User: The target is spermidine N1-acetyltransferase from Bacillota, an enzyme that acetylates the polyamine spermidine; the chain shown may be only one domain of it. Target sequence: MITLRKLQLKDVPLMLEWMHDEEAKHIFQNNFAEIDDVAAKKFVENSFREDQQHFAIVDDQDDEYLGTISLKNIDLKNKNAEYAISTRKKARGTGANQKATESLLKYGFDKLQLHRIYLNVLSSNKRAISFYKKCGFIYEGKFKDHLFIDDRYQDLEWYAICKK
The binder is a nanobody of 122 residues, numbered straight along its chain. Starting binder sequence: QVQLQESGGGLVQAGGSLRLSCAASGTVDSINEMGWYRQAPGKERELVASIFRVGATKYADSVKGRFTISRDNAKNTVYLQMNSLKPEDTAVYYCAVDLMEYLTYDDKWDYWGQGTQVTVSS

Structure prediction before any mutation:
Amino acid sequence: MITLRKLQLKDVPLMLEWMHDEEAKHIFQNNFAEIDDVAAKKFVENSFREDQQHFAIVDDQDDEYLGTISLKNIDLKNKNAEYAISTRKKARGTGANQKATESLLKYGFDKLQLHRIYLNVLSSNKRAISFYKKCGFIYEGKFKDHLFIDDRYQDLEWYAICKK
Amino acid sequence: QVQLQESGGGLVQAGGSLRLSCAASGTVDSINEMGWYRQAPGKERELVASIFRVGATKYADSVKGRFTISRDNAKNTVYLQMNSLKPEDTAVYYCAVDLMEYLTYDDKWDYWGQGTQVTVSS
């Protein structure tokens, strides 16, 4: 069964696996290819802060790390936060990402009493966009030529779920 | 591995105020949610208020506007300011913490205090 838990130092080698994946170079604005184990360990140690909470997506039978899912820029005055998810290739097509997202959204809306959870994504990342729509995220707009990635300017799209 | 020390209970007249404190010690860096429960004689223990490390709060309907929960993350201490107290607020108040090692949606809390009596007289 897919569950969320706090990140642990033992997760670092598998976090580095997706960060160093060749595909990640073309879809993230952060330079993950240069992240080493010291920096990743520090990220894990600081992953539960007053404005950010990052969770491991795991199979509860063997506690295997499948990816990271997060609420960032948590704003309790305006009751919103930014969603992010990054997973290992082996999590694709398993339903893990969708179950992790459902769990995180329930946490944000029910326990943290947020009103709105939003994300951004490159327009070129059609697989991620399809996934976010399946999870119930609704398109809100586009920033044209917002990021310089893969030697070109790319559009950044914005999606959100608002609690009804 | 977490110990909770409660203070601030006592006897007060209706309309008065009390401030409860609960200090956590031990492996406190992993505490995500801290809260106060109460149990009146013959009733089930009920959540009064809780607060997350990020500052999100939750209140029972019966105490909204009268009680304020706060926490000091540096001291791992949670406070409950109780104003405009009513006889119905009479109960044993329990501090609780949830480490949230796994994200769950039941009302399981990892550690509980011994409780402090609050008595509100007419």
Where does it sit on the target?

Model: On a patch that mixes grease and charge. The target offers L4, F48, F55, I74, L76, Y107 and L112 as greasy or aromatic surface, with K6, R5, K106 and K111 as positive charges and E50 and D63 as negative ones. In the starting model, CDR3 does much of the work: M100 packs on F48, F55 and Y107, while L103 packs on L4 and Y107 and pairs with L4 backbone to backbone. CDR1 reaches K6, Q53 and Y107, and CDR2 covers K111 and L112. Both the structures and the binding outcomes here are calculated, not measured, and only experiments could confirm them.

User: The first round makes the replacements D98E and Y105L. D98 has no steady target contact; the side chain of Y105 hydrogen-bonds to the backbone of S103 and Y107, and its ring packs on K106, Y107 and K111. Does the pair undermine what the parent already does well?

Model: No, it builds on it: predicted binding improves, and this design becomes the parent. L105 gives up the hydrogen bonds but still packs on K106 and Y107, L103 now also reaches F55, and the backbone of D106 bonds to K111. Leucine probably suits this spot because its greasy side chain needs no polar partner, though the round can't separate it from D98E.

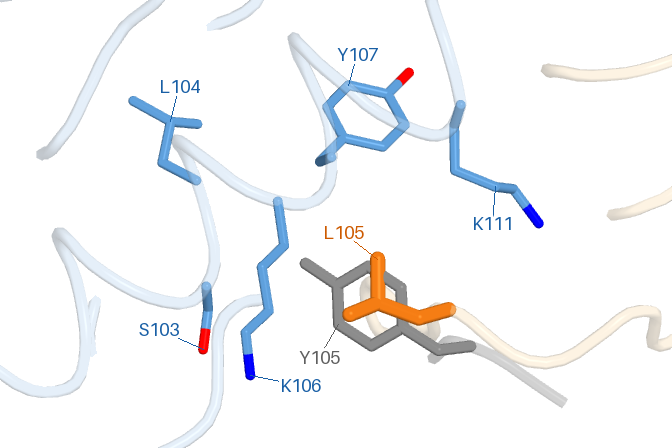
Y105L in close-up, with the old side chain gray, the new one orange, and target residues S103, K106, Y107 and K111 among those in blue. Each close-up shows one of several predicted models, with close polar atoms joined by dashes; the text goes by what most predictions agree on, which may be fewer bonds.

User: Next come G55R, Y102F and L105F together. G55 only grazes the target's L76, Y102 packs on R5 and hydrogen-bonds to D63, and L105 packs on K106 and Y107. Does the triple variant outperform the parent at binding?

Model: No, it is predicted to underperform by a wide margin, so the parent stays. The model finds no reliable placement for it, so there are no new contacts to read. One plausible cost is Y102F, which removes the hydroxyl available to D63, but the blame can't be divided.

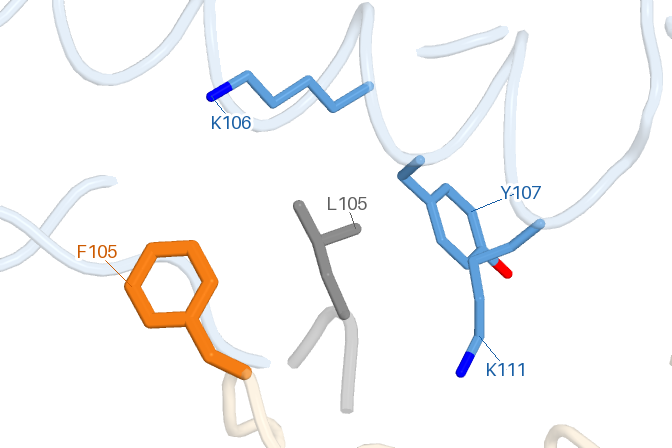
L105F laid onto the earlier design's pose, near target residues K106, Y107 and K111.

User: We are deciding which designs to keep. Should Y102L with L103N bind worse than the parent? Y102 still holds R5 and D63, and L103 packs on L4, F55 and Y107 while pairing with L4's backbone.

Model: Yes, far worse by prediction, and the parent is unchanged. Again no trustworthy pose emerges. Both replacements look costly on chemical grounds: leucine lacks tyrosine's ring and hydroxyl, and asparagine puts a polar group where the target is greasy.

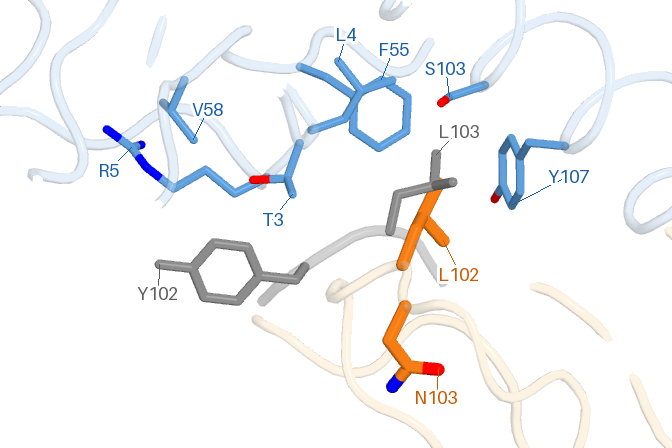
Y102L and L103N laid onto the earlier design's pose, with target residues L4, R5, F55 and Y107 among those drawn.

User: Now E33S and L103I. E33 lies near K111 with little real contact, and L103 is in the greasy pocket just described. Would this variant be a stronger or a weaker candidate?

Model: Weaker, and by a large predicted margin; the parent stays. The binding pose is lost in the model, and the known contacts don't explain why, since isoleucine is as greasy as leucine and E33 was contributing little visible contact.

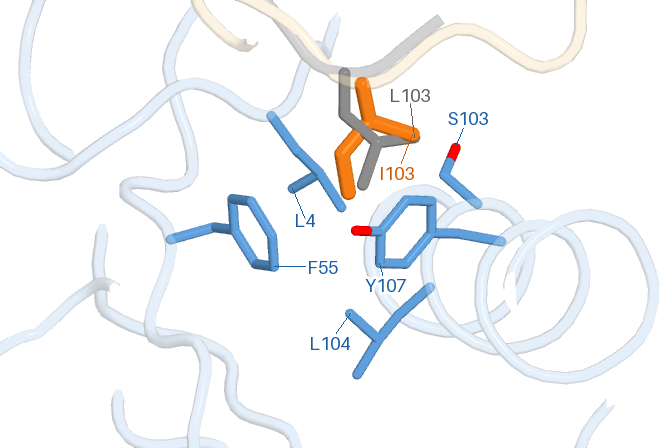
L103I in close-up, with target residues L4, F55 and Y107 among those drawn.

User: The next round joins D29M, M100F and Y102D. The backbone of D29 hydrogen-bonds to K6, M100 packs on F48, F55 and Y107, and Y102 keeps its contacts with R5 and D63. Does this undermine what the parent does well?

Model: Yes, the prediction is that it undermines it severely, and the parent is kept. No dependable pose survives. Y102D is a likely contributor, because it swaps a ring for an acid close to the target's own acid, D63, but the other replacements may share the blame.

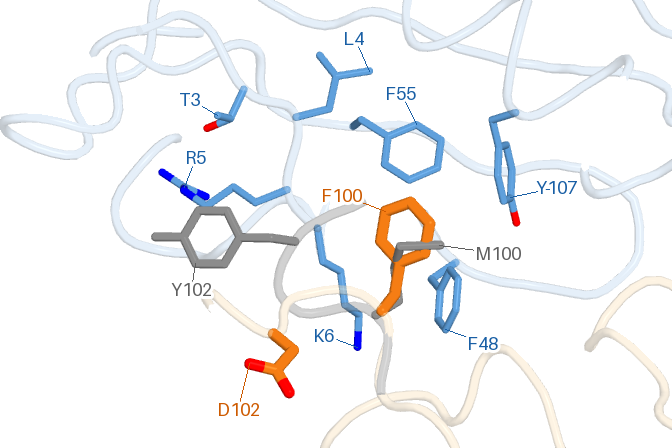
M100F and Y102D laid onto the earlier design's pose, with target residues R5, K6, F48 and F55 among those drawn.

User: What about G55R, L103I and D106S? G55 grazes L76, L103 fills its pocket, and the backbone of D106 bonds to K111. Does the variant outperform the parent?

Model: No, it is predicted to underperform, though less drastically, so the parent remains. This time the pose holds. R55 forms a salt bridge with E50 and packs on L76, I103 keeps all of L103's contacts, S106 keeps the backbone bond, and T104 gains hydrogen bonding to K111. What disappears is the bond between Y102 and D63, which may outweigh those gains.

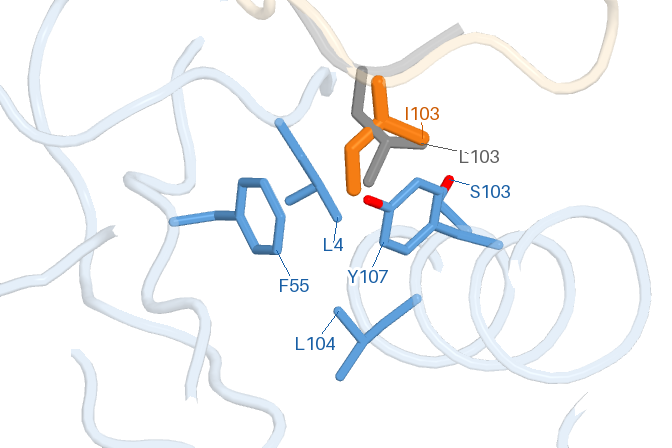
L103I in close-up beside target residues L4, F55 and Y107.

User: Should S30R, I31F and L103N together bind worse than the parent? S30 hydrogen-bonds to K6, I31 sits at the edge of F48, and L103 is in its greasy pocket.

Model: Yes, much worse according to the prediction, and the parent carries on. The model can't place the variant with confidence. S30R would bring a positive charge towards K6, and L103N again sets a polar group against grease; either could hurt, and the round doesn't say which does.

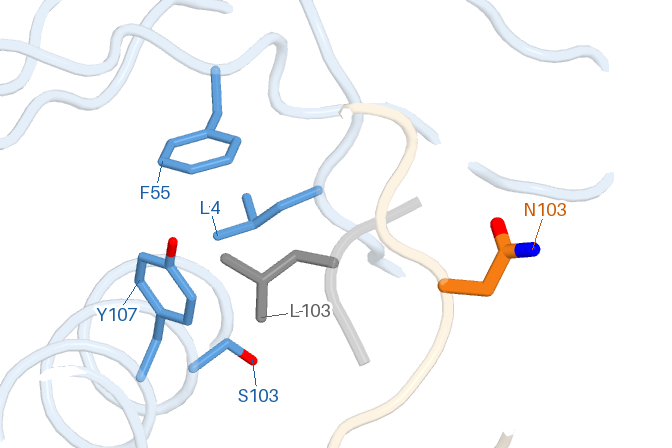
L103N laid onto the earlier design's pose, near target residues L4, F55 and Y107.

User: Then S30T, R53I and T104R. S30 bonds to K6, R53 packs on F48 and R49, and T104 is only marginally in touch with K111. Stronger or weaker?

Model: Stronger, by prediction, so this becomes the parent. T30 keeps the bond to K6, I53 touches F48, E50 and Q53 only lightly, and R104 lies loosely by Y107 and K111. Some packing is lost, including N32 on F48, so added contact isn't the explanation. Removing R53's positive charge from beside the target's R49 may help, but the three replacements arrive together.

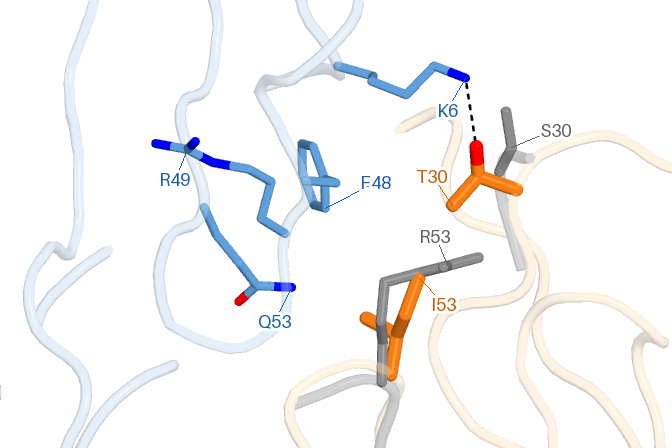
R53I and S30T in close-up, with target residues K6, F48, R49 and Q53.

User: From that parent, N32L and W109F. N32 hydrogen-bonds to Q53 and Y107, while W109 has no steady target contact. Does the pair undermine what already works?

Model: No, it builds on it: binding is predicted to improve, and the parent moves on to this design. L32 trades the hydrogen bonds for packing on Y107, and F109 still makes no steady contact. Elsewhere T30 packs on K6, E98 forms a salt bridge with K111, and M100 reaches R5. A greasy side chain plausibly suits Y107's ring better than a polar one, though W109F isn't tested separately.

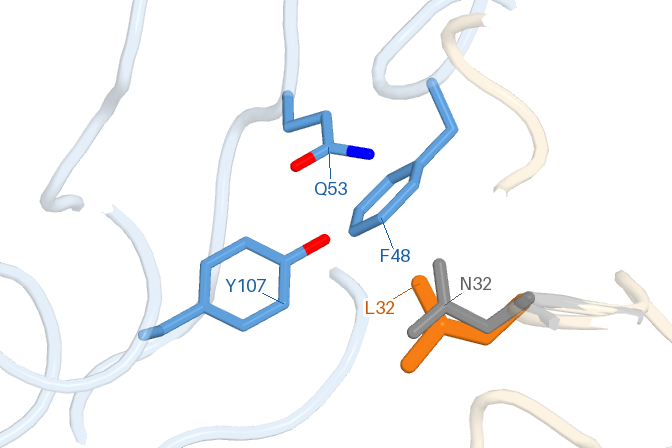
N32L in close-up, with target residues F48, Q53 and Y107.

User: Next, F52L and R104K. F52 packs on K111 and L112, and R104's backbone now hydrogen-bonds to K111. Does the variant outperform the parent?

Model: No, it is predicted to fall far short, and the parent stays. L52 packs on the same residues, but K104 loses the backbone bond, and M100 shifts from R5 to K6. Leucine is smaller than phenylalanine and has no ring, which may weaken the cover over L112; the loss at position 104 may matter as well.

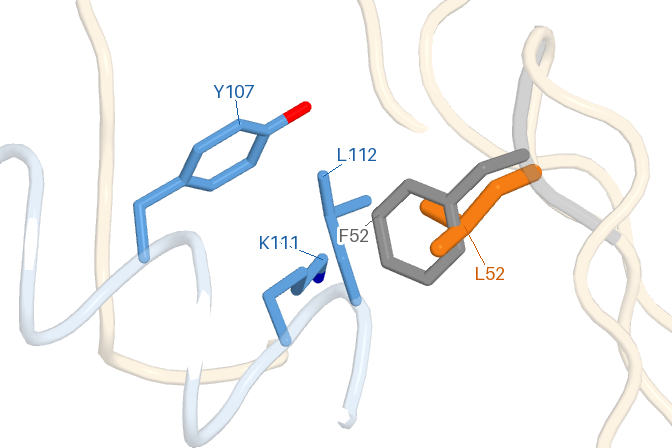
F52L in close-up, with target residues Y107, K111 and L112.

User: Should V54L with R104L bind worse than the parent? V54 packs on I74 and L112, and R104 has the same backbone bond to K111.

Model: Yes, far worse in the prediction, so nothing carries forward. L54 packs on E50, L76 and L112, but the backbone bond at 104 is lost again, and F52 and A56 slide from L112 to Q113. The bulkier leucine may be pushing its neighbours aside, although R104L could equally be responsible.

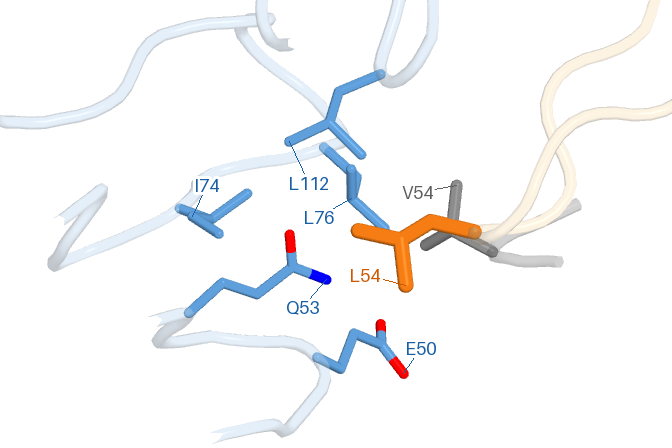
V54L with the old binder laid onto the new pose, near target residues E50, I74, L76 and L112.

User: Now T30A and Y102L. T30 hydrogen-bonds to K6 and packs on it, and Y102 packs on R5 and bonds to D63. Stronger or weaker?

Model: Weaker, with a large predicted loss; the parent is retained. No convincing pose is left. Both replacements delete a hydroxyl from a residue that bonds to the target, which fits the result without showing which loss counts for more.

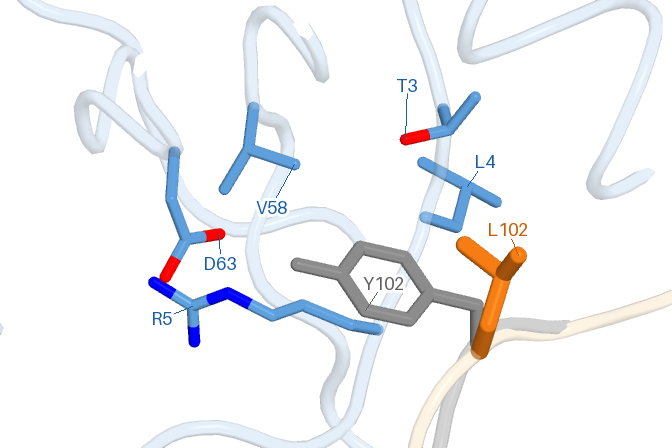
Y102L in close-up, with target residues L4, R5, V58 and D63 among those drawn.

User: M100L comes alone. M100 packs on R5, F48 and F55. Does the replacement undermine the parent?

Model: No, it keeps pace: predicted binding is about the same, and the parent is kept. L100 still packs on F48 and F55 but leaves R5. D29's salt bridge and E101's backbone pairing, both with K6, go missing, while Y102 gains V58. Both side chains are greasy, which probably explains why the swap is tolerated.

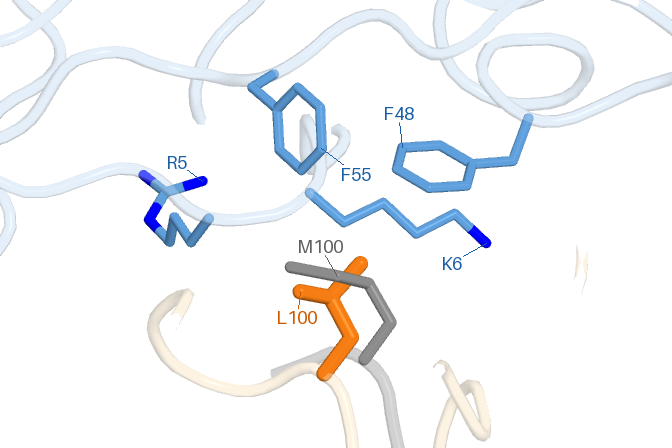
M100L in close-up, with target residues R5, K6, F48 and F55.

User: D29Y is also a single replacement, and D29 forms a salt bridge with K6. Does it outperform the parent?

Model: No, the two are predicted to perform alike, so the parent stays. Y29 makes no steady contact, and E101 loses its backbone pairing with K6, while Y102 gains V58. The salt bridge seems to add little overall, perhaps because a charge pair at a surface is partly offset by water.

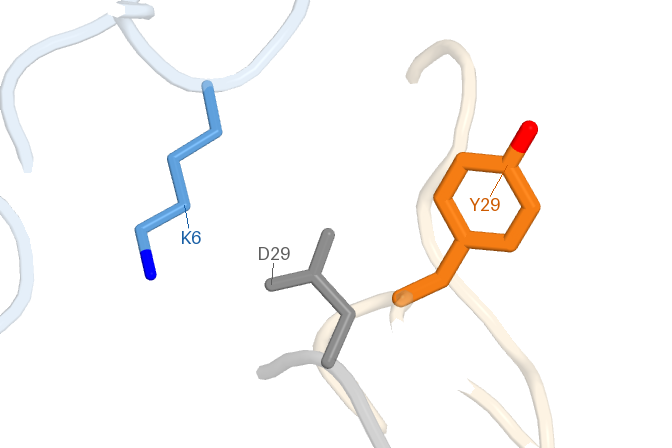
D29Y in close-up beside target residue K6.

User: Should E33R, again alone, bind worse than the parent? E33 is near K111 but barely in contact.

Model: No, it should bind better by prediction, and it becomes the parent. The new contact looks unfavourable, since R33 puts a positive charge close to the positive K111. The contacts don't explain the gain, but with only one replacement made, it belongs to E33R.

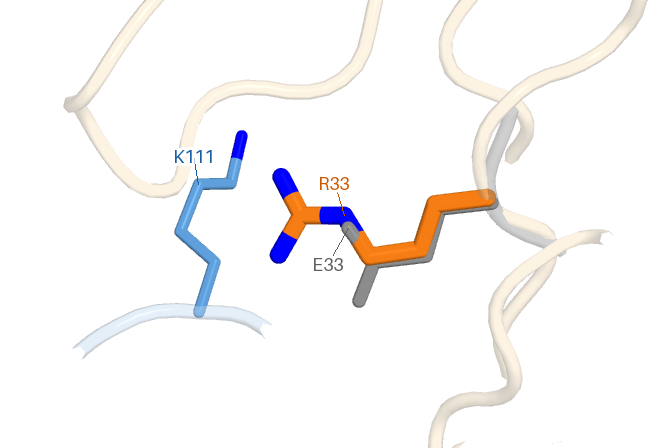
E33R in close-up beside target residue K111.

User: On that parent, L105T and D106S. L105 packs on K106 and Y107, and D106's backbone bonds to K111. Stronger or weaker?

Model: Weaker, it seems from the prediction, and the parent holds. T105 keeps K106 but loses Y107, while S106 keeps its backbone bond. V54 gains packing on L112 and D107 a salt bridge with K111, yet these don't compensate. Threonine is smaller and more polar than leucine, a likely handicap against Y107, with D106S as a possible second cause.

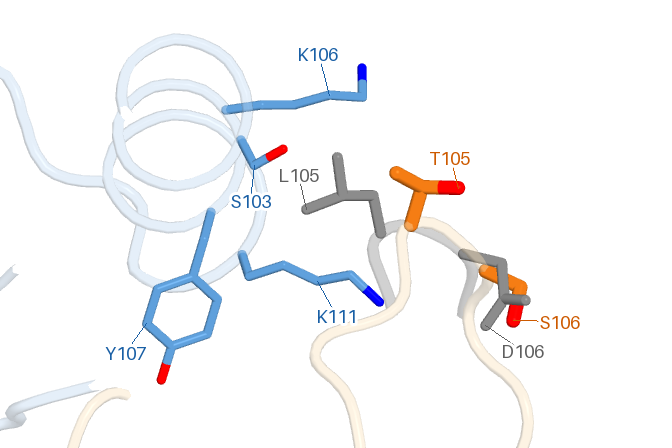
L105T and D106S in close-up, with target residues K106, Y107 and K111 among those drawn.

User: And R33K, F52H and L103F? R33 is close to K111, F52 packs on K111 and L112, and L103 fills the pocket of L4, F55 and Y107. Does the trio undermine the parent?

Model: Yes, the predicted damage is large, and the parent is unchanged. The model offers no pose to rely on. L103F may be too bulky for its pocket, and F52H makes a greasy contact more polar, but the causes can't be separated.

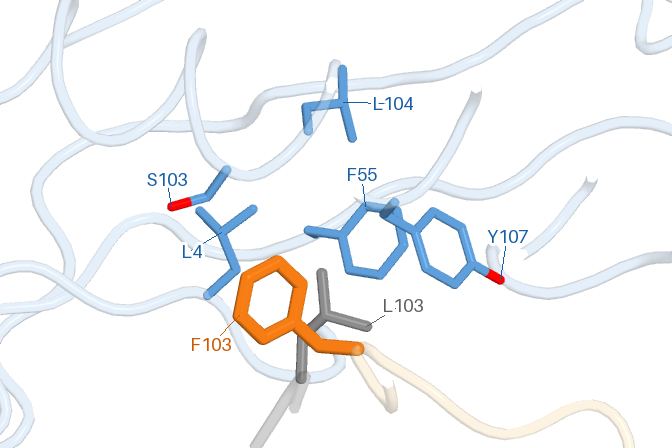
L103F in close-up, with target residues L4, F55 and Y107 among those drawn.

User: That is the last round. Which design is best overall?

Model: The one that gained E33R. Relative to the start it carries S30T, N32L, E33R, R53I, D98E, T104R, Y105L and W109F, and it is predicted to bind far better than the starting design. Final binder sequence: QVQLQESGGGLVQAGGSLRLSCAASGTVDTILRMGWYRQAPGKERELVASIFIVGATKYADSVKGRFTISRDNAKNTVYLQMNSLKPEDTAVYYCAVELMEYLRLDDKFDYWGQGTQVTVSS

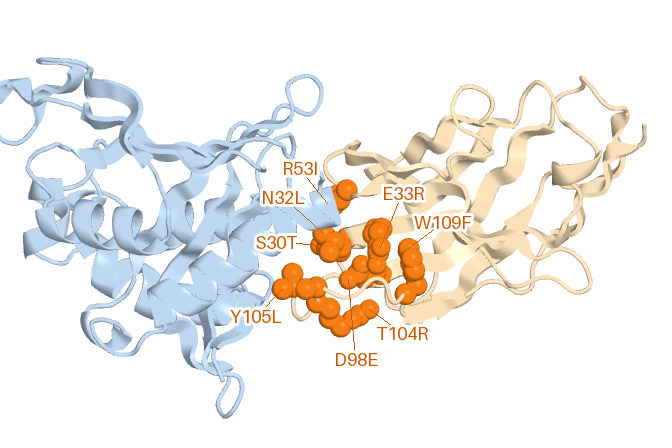
The whole final complex, with the target pale blue, the binder pale orange, and the side chains that differ from the start as orange spheres.

User: So what does this target want from a binder?

Model: The predictions favor a greasy CDR3 core framed by a few polar anchors. At 103, keep leucine against L4, F55 and Y107: every round that replaces it loses, though always in company. At 102, keep tyrosine, whose ring meets R5 and whose hydroxyl can serve D63; phenylalanine, leucine and aspartate all appear in losing combinations. At 105, leucine is favored over threonine and phenylalanine, and the swap from tyrosine came with a gain. Position 100 accepts methionine or leucine.

In CDR1, a small hydroxyl residue at 30 suits K6, leucine at 32 suits Y107, and arginine at 33 helps for reasons the contacts leave open. Position 29 is tolerant, at least of tyrosine. In CDR2, phenylalanine at 52 and valine at 54 look worth keeping over K111, L112 and I74, and isoleucine at 53 came with a gain.

Avoid polar side chains in the pocket around L103, and be wary of changing R104, since both rounds that did so lost its backbone bond to K111 and fared far worse. Don't judge a design by its added contacts alone: G55R brought a salt bridge to E50, yet its round still lost.